Interviewer: The target is a stress responsive protein from Burkholderiales: MLRHIVMWTLKRPEDAPKVKALLDSCKGLVPGMYEFDVGIKTEGLEANCDVVLVSTFETKDALAAYIPHPHHQGVVAQIREMAATRHVVDFNV

The starting nanobody is: QLQLVESGGGLVQAGGSMRLSCAASRNIRDHVMGWHRQAPGKQRELVAKIADMVTFQADSVKGRFTISRDNTKNTVYLQMNSLKVEDTAVYYCAAYYTRSEPDYWGQGTQVTVSS

All structures and binding changes here come from computational prediction, with nothing measured in the lab.

With each chain numbered sequentially, what does the binder swap F56Y do?

Designer: It is predicted to be very harmful. F56, in CDR2, rests against the target's L29 and H71, and with tyrosine there is no reliable binding pose. The only addition is a hydroxyl, so this spot may have little room for a polar ring tip.

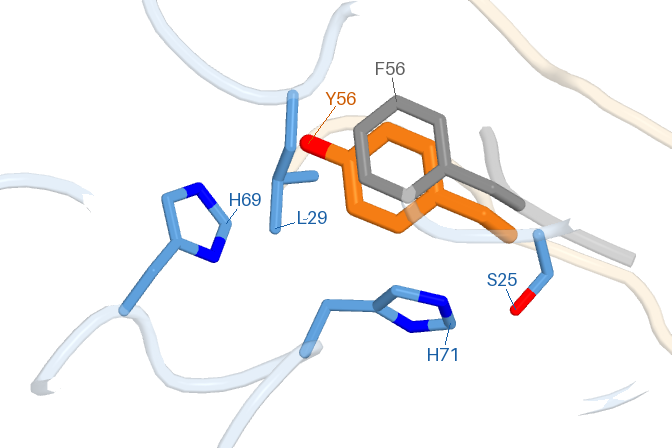
F56Y, with the old side chain gray, the new one orange, and target residues S25, L29, H69 and H71 blue. In every panel, a dashed line is a polar contact in that particular model; the text counts only contacts that most of the models share.

Interviewer: And T55Y, next door?

Designer: Predicted affinity is far lower. T55 only grazes the target's H71, yet the mutant has no dependable placement. That faint contact doesn't explain the loss, though a bulky ring could disturb CDR2.

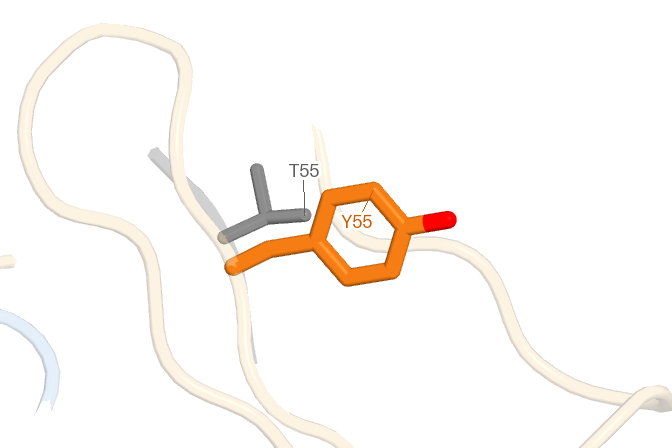
T55Y, with no target residue near enough to draw.

Interviewer: What about S100H in CDR3?

Designer: That is predicted to be strongly harmful. S100 lies against the target's M33 and Y34 and hydrogen bonds to the Y34 backbone, partly through its own backbone. Histidine leaves the complex uncertain, perhaps because the ring keeps the two main chains apart.

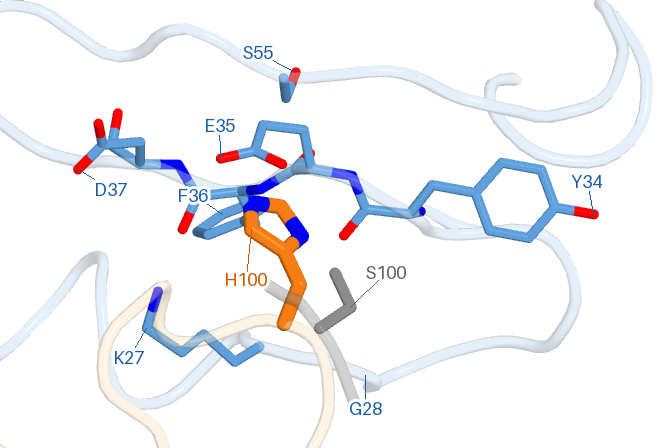
S100H laid onto the earlier pose, near target residues including Y34, E35 and F36.

Interviewer: How does R99S fare?

Designer: Its predicted affinity is much lower. R99, in CDR3, only brushes the target's K27, Y34, E35 and F36, but serine yields no convincing complex. Arginine might support the loop's shape or complement E35; the contacts alone don't say.

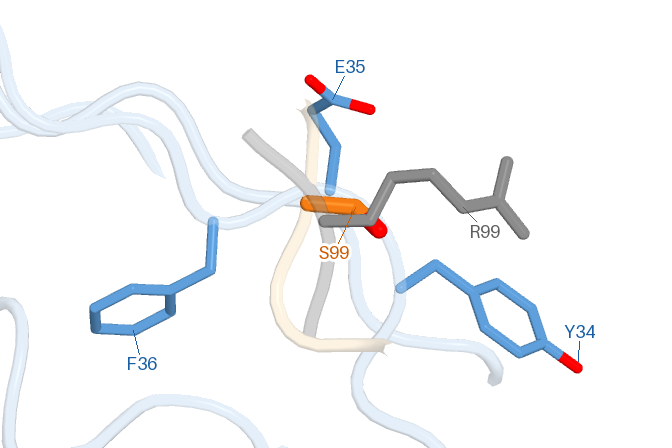
R99S laid onto the earlier pose, beside target Y34, E35 and F36.

Interviewer: What happens with F56Y/Y96N?

Designer: The pair is predicted to be very harmful. In the template, still the starting design, F56 meets the target's L29 and H71, while Y96 in CDR3 leans on its K27. The mutant has no trustworthy pose. Since F56Y does that alone, Y96N's effect is unknown.

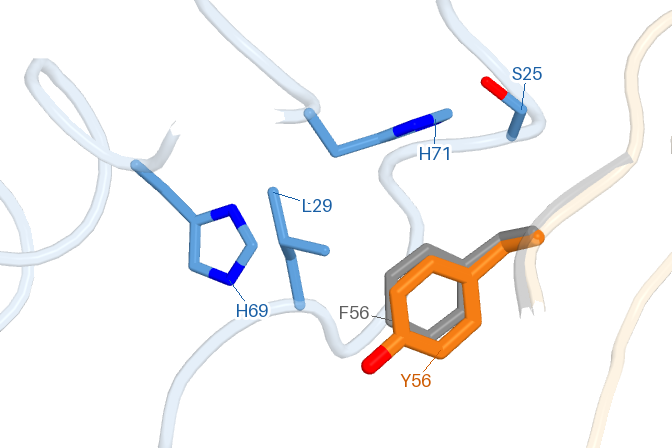
F56Y laid onto the earlier pose, with target S25, L29, H69 and H71.

Interviewer: And D52G/T98P?

Designer: Predicted affinity is again far lower. D52 in CDR2 hardly reaches the target's A21, but T98 in CDR3 hydrogen bonds to its E35, pairs backbones with F36 and touches D37. No clear binding mode remains. Proline lacks the amide hydrogen used in backbone pairing, and glycine can loosen a loop, so either could be responsible.

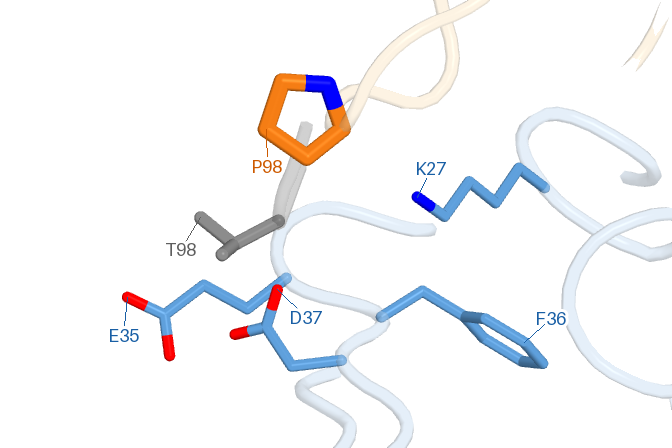
T98P beside target K27, E35, F36 and D37.

Interviewer: What about T98R?

Designer: It is predicted to be very helpful, and this mutant becomes the template. Arginine gives up the hydrogen bond to the target's E35, keeps the backbone bond to F36 and the packing against D37, and adds a salt bridge to D37. A long, positive side chain seems well suited to this acidic strand.

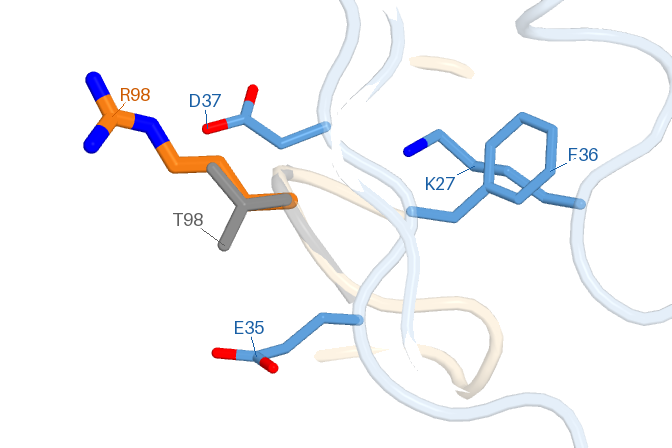
T98R beside target K27, E35, F36 and D37.

Interviewer: From there, what does R98N do?

Designer: Predicted affinity is much lower. R98's grip on the target's F36 and D37 gives way to an unsettled complex. Asparagine is short and neutral and cannot form the salt bridge. Threonine holds a pose without one, though, so shape or backbone preference probably matters too.

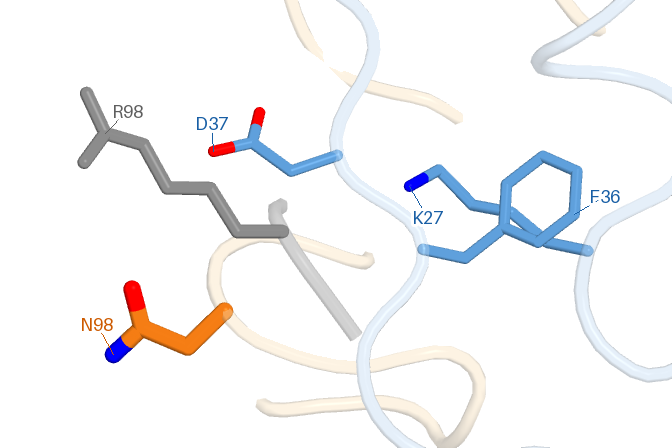
R98N laid onto the earlier pose, with target K27, F36 and D37.

Interviewer: How about S100V?

Designer: This swap is predicted to be severely harmful. Serine fits closely against the target's M33 and Y34, whereas the valine mutant cannot be placed reliably. Valine is branched and has no hydroxyl, so even modest bulk may upset the hydrogen bonding there.

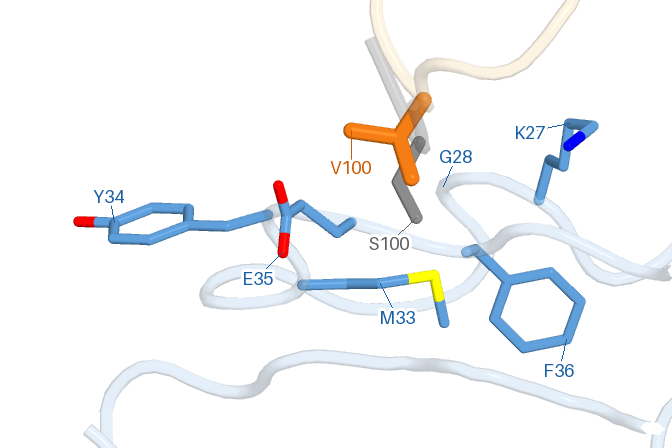
S100V among target residues including M33, Y34 and E35.

Interviewer: And T55V/Y96A?

Designer: Together they give far lower predicted affinity. Valine removes a hydroxyl from a residue that only skims the target's H71, and alanine removes the ring lying against its K27. The binding mode becomes uncertain. Losing the ring is a plausible cause, but neither swap appears alone.

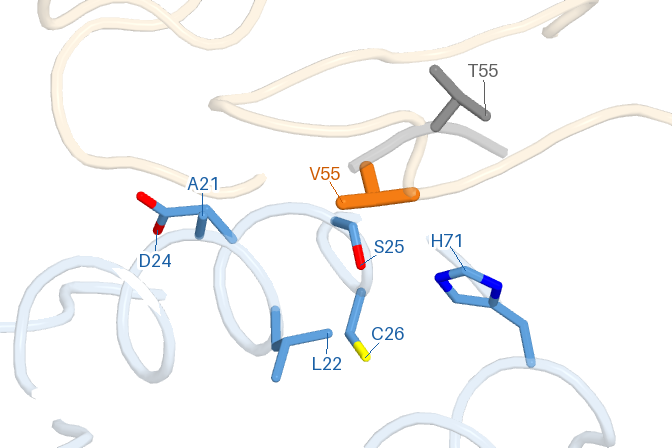
T55V laid onto the earlier pose, near target residues including L22, S25 and H71.

Interviewer: What comes of K49Y/R99I?

Designer: That mutant is predicted to have much lower affinity. K49, in CDR2, touches the target's S25 and hydrogen bonds to the backbone of S25 and K27, where a helix runs into a loop. R99 makes only glancing contacts. With both replaced, no credible pose emerges. Tyrosine may be too large, or the lost positive charges may matter; the effects can't be separated.

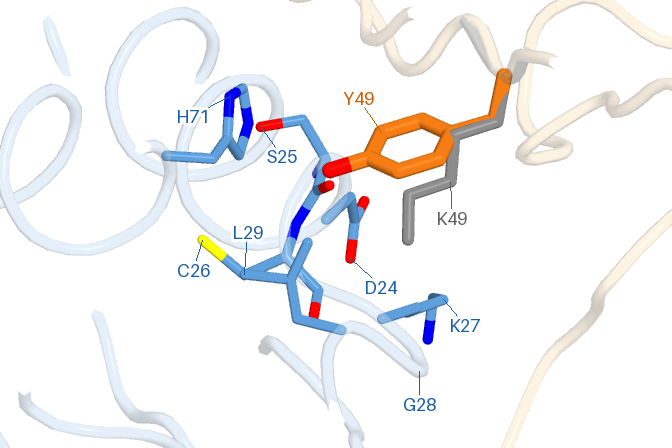
K49Y laid onto the earlier pose, near target residues including S25, K27 and L29.

Interviewer: What does S100N do?

Designer: It is predicted to be very harmful. Serine's hydrogen bonds to the target's Y34 give way to a poorly defined complex, although asparagine is polar too. Taken with histidine and valine, that suggests the position needs serine's small size.

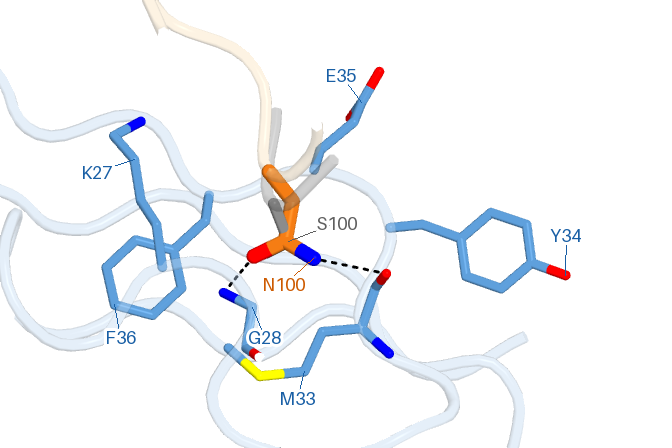
S100N among target residues including M33, Y34 and F36.

Interviewer: And A51V/S100R?

Designer: Predicted affinity is far lower. A51, in CDR2, nestles against the target helix at A21, D24 and S25, and S100 sits against the target's M33 and Y34. Enlarging both leaves no reliable arrangement. Arginine fits the pattern of bulk being disfavored at 100, so A51V can't be judged separately.

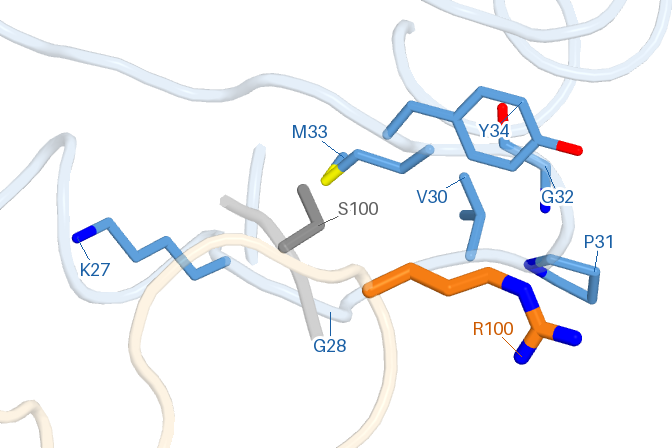
S100R near target residues including G32, M33 and Y34.

Interviewer: How does M53D fare?

Designer: Predicted affinity is higher, so it joins T98R in the template. M53, in CDR2, has no consistent contact with the target, while aspartate forms a salt bridge with K18 on the target helix. The gain likely comes from giving that lysine an oppositely charged partner.

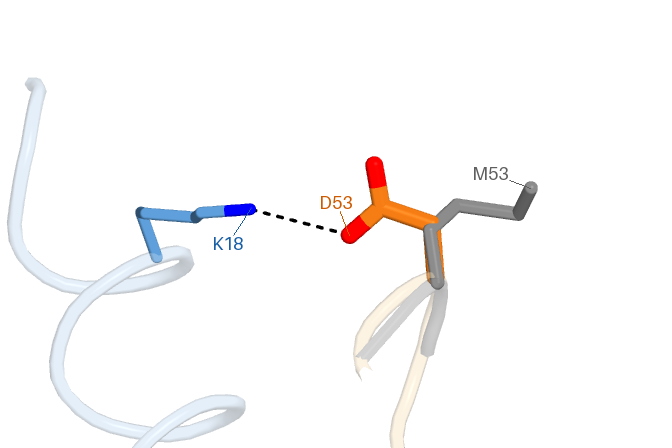
M53D beside target K18.

Interviewer: What about R98G?

Designer: It is predicted to be strongly harmful. In this template R98 pairs backbones with the target's F36 and rests on D37, although the salt bridge isn't evident. Glycine gives no dependable pose. It could in principle make the same backbone bond, which suggests that the side chain's packing, or its restraint on the loop, is important.

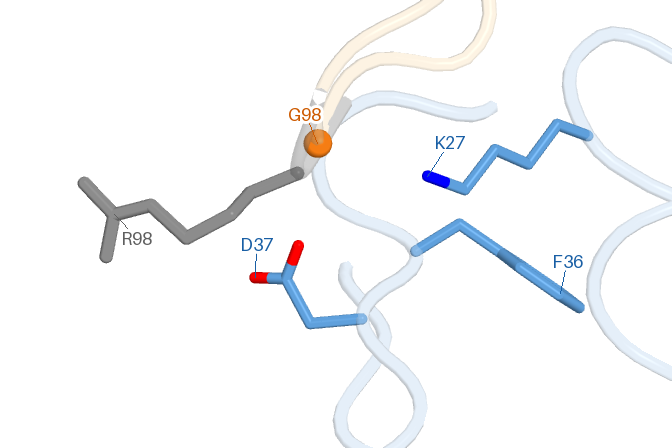
R98G beside target K27, F36 and D37.

Interviewer: And H31Y/K49H?

Designer: The pair is predicted to be very helpful, and both swaps are kept. Position 31, in CDR1, makes no lasting target contact with either residue. In the template, K49 hydrogen bonds to the backbone of the target's S25 and K27; histidine keeps the K27 bond and lies against S25. The binder's R99 also gains a backbone hydrogen bond to K27. A compact histidine may let the loops seat better, or Y31 may help indirectly, so neither gets sole credit.

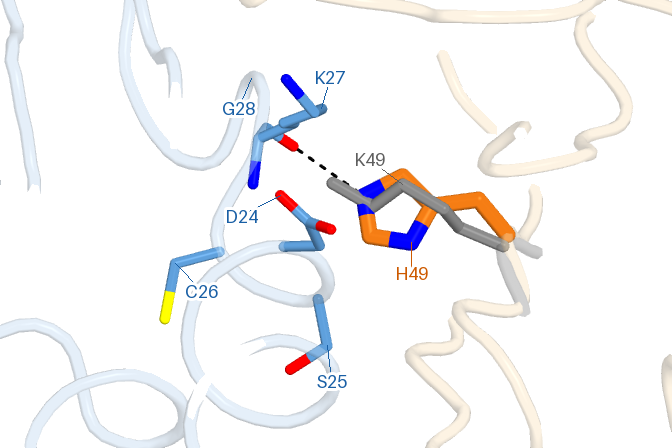
K49H beside target D24, S25, C26, K27 and G28.

Interviewer: Which design ranks best overall?

Designer: The H31Y/K49H/M53D/T98R mutant, with a confidently modelled interface and far higher predicted affinity than the start: QLQLVESGGGLVQAGGSMRLSCAASRNIRDYVMGWHRQAPGKQRELVAHIADDVTFQADSVKGRFTISRDNTKNTVYLQMNSLKVEDTAVYYCAAYYRRSEPDYWGQGTQVTVSS

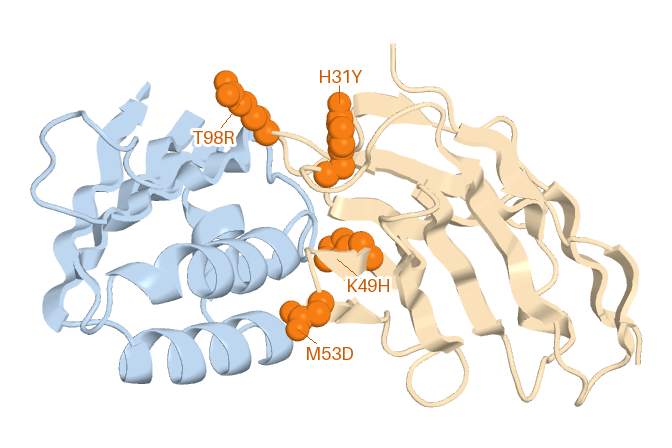
The whole final complex, with the target pale blue, the binder pale orange, and side chains differing from the start as orange spheres.

Interviewer: So what does this target want from a binder?

Designer: The predictions favor a CDR3 that pairs backbones with the target strand at Y34 and F36. That goes with a small serine at binder position 100 and arginine at 98, whose salt bridge to the target's D37 is present in the best design. The target's K27 is a hub, with the binder's V32 and Y96 packed against it and H49, Y97 and R99 hydrogen bonded to it.

In CDR2, they favor aspartate at 53 facing the target's K18, phenylalanine at 56 against its L29 and H71, and histidine at 49, at least alongside Y31 in CDR1. The binder's small, nonpolar A51 and V54 cover the target helix, though neither is varied alone.

They disfavor larger residues at 100, asparagine or glycine at 98, and a hydroxyl on the ring at 56. T55Y and R99S are also predicted to be very costly, so a residue with little target contact isn't necessarily free to change.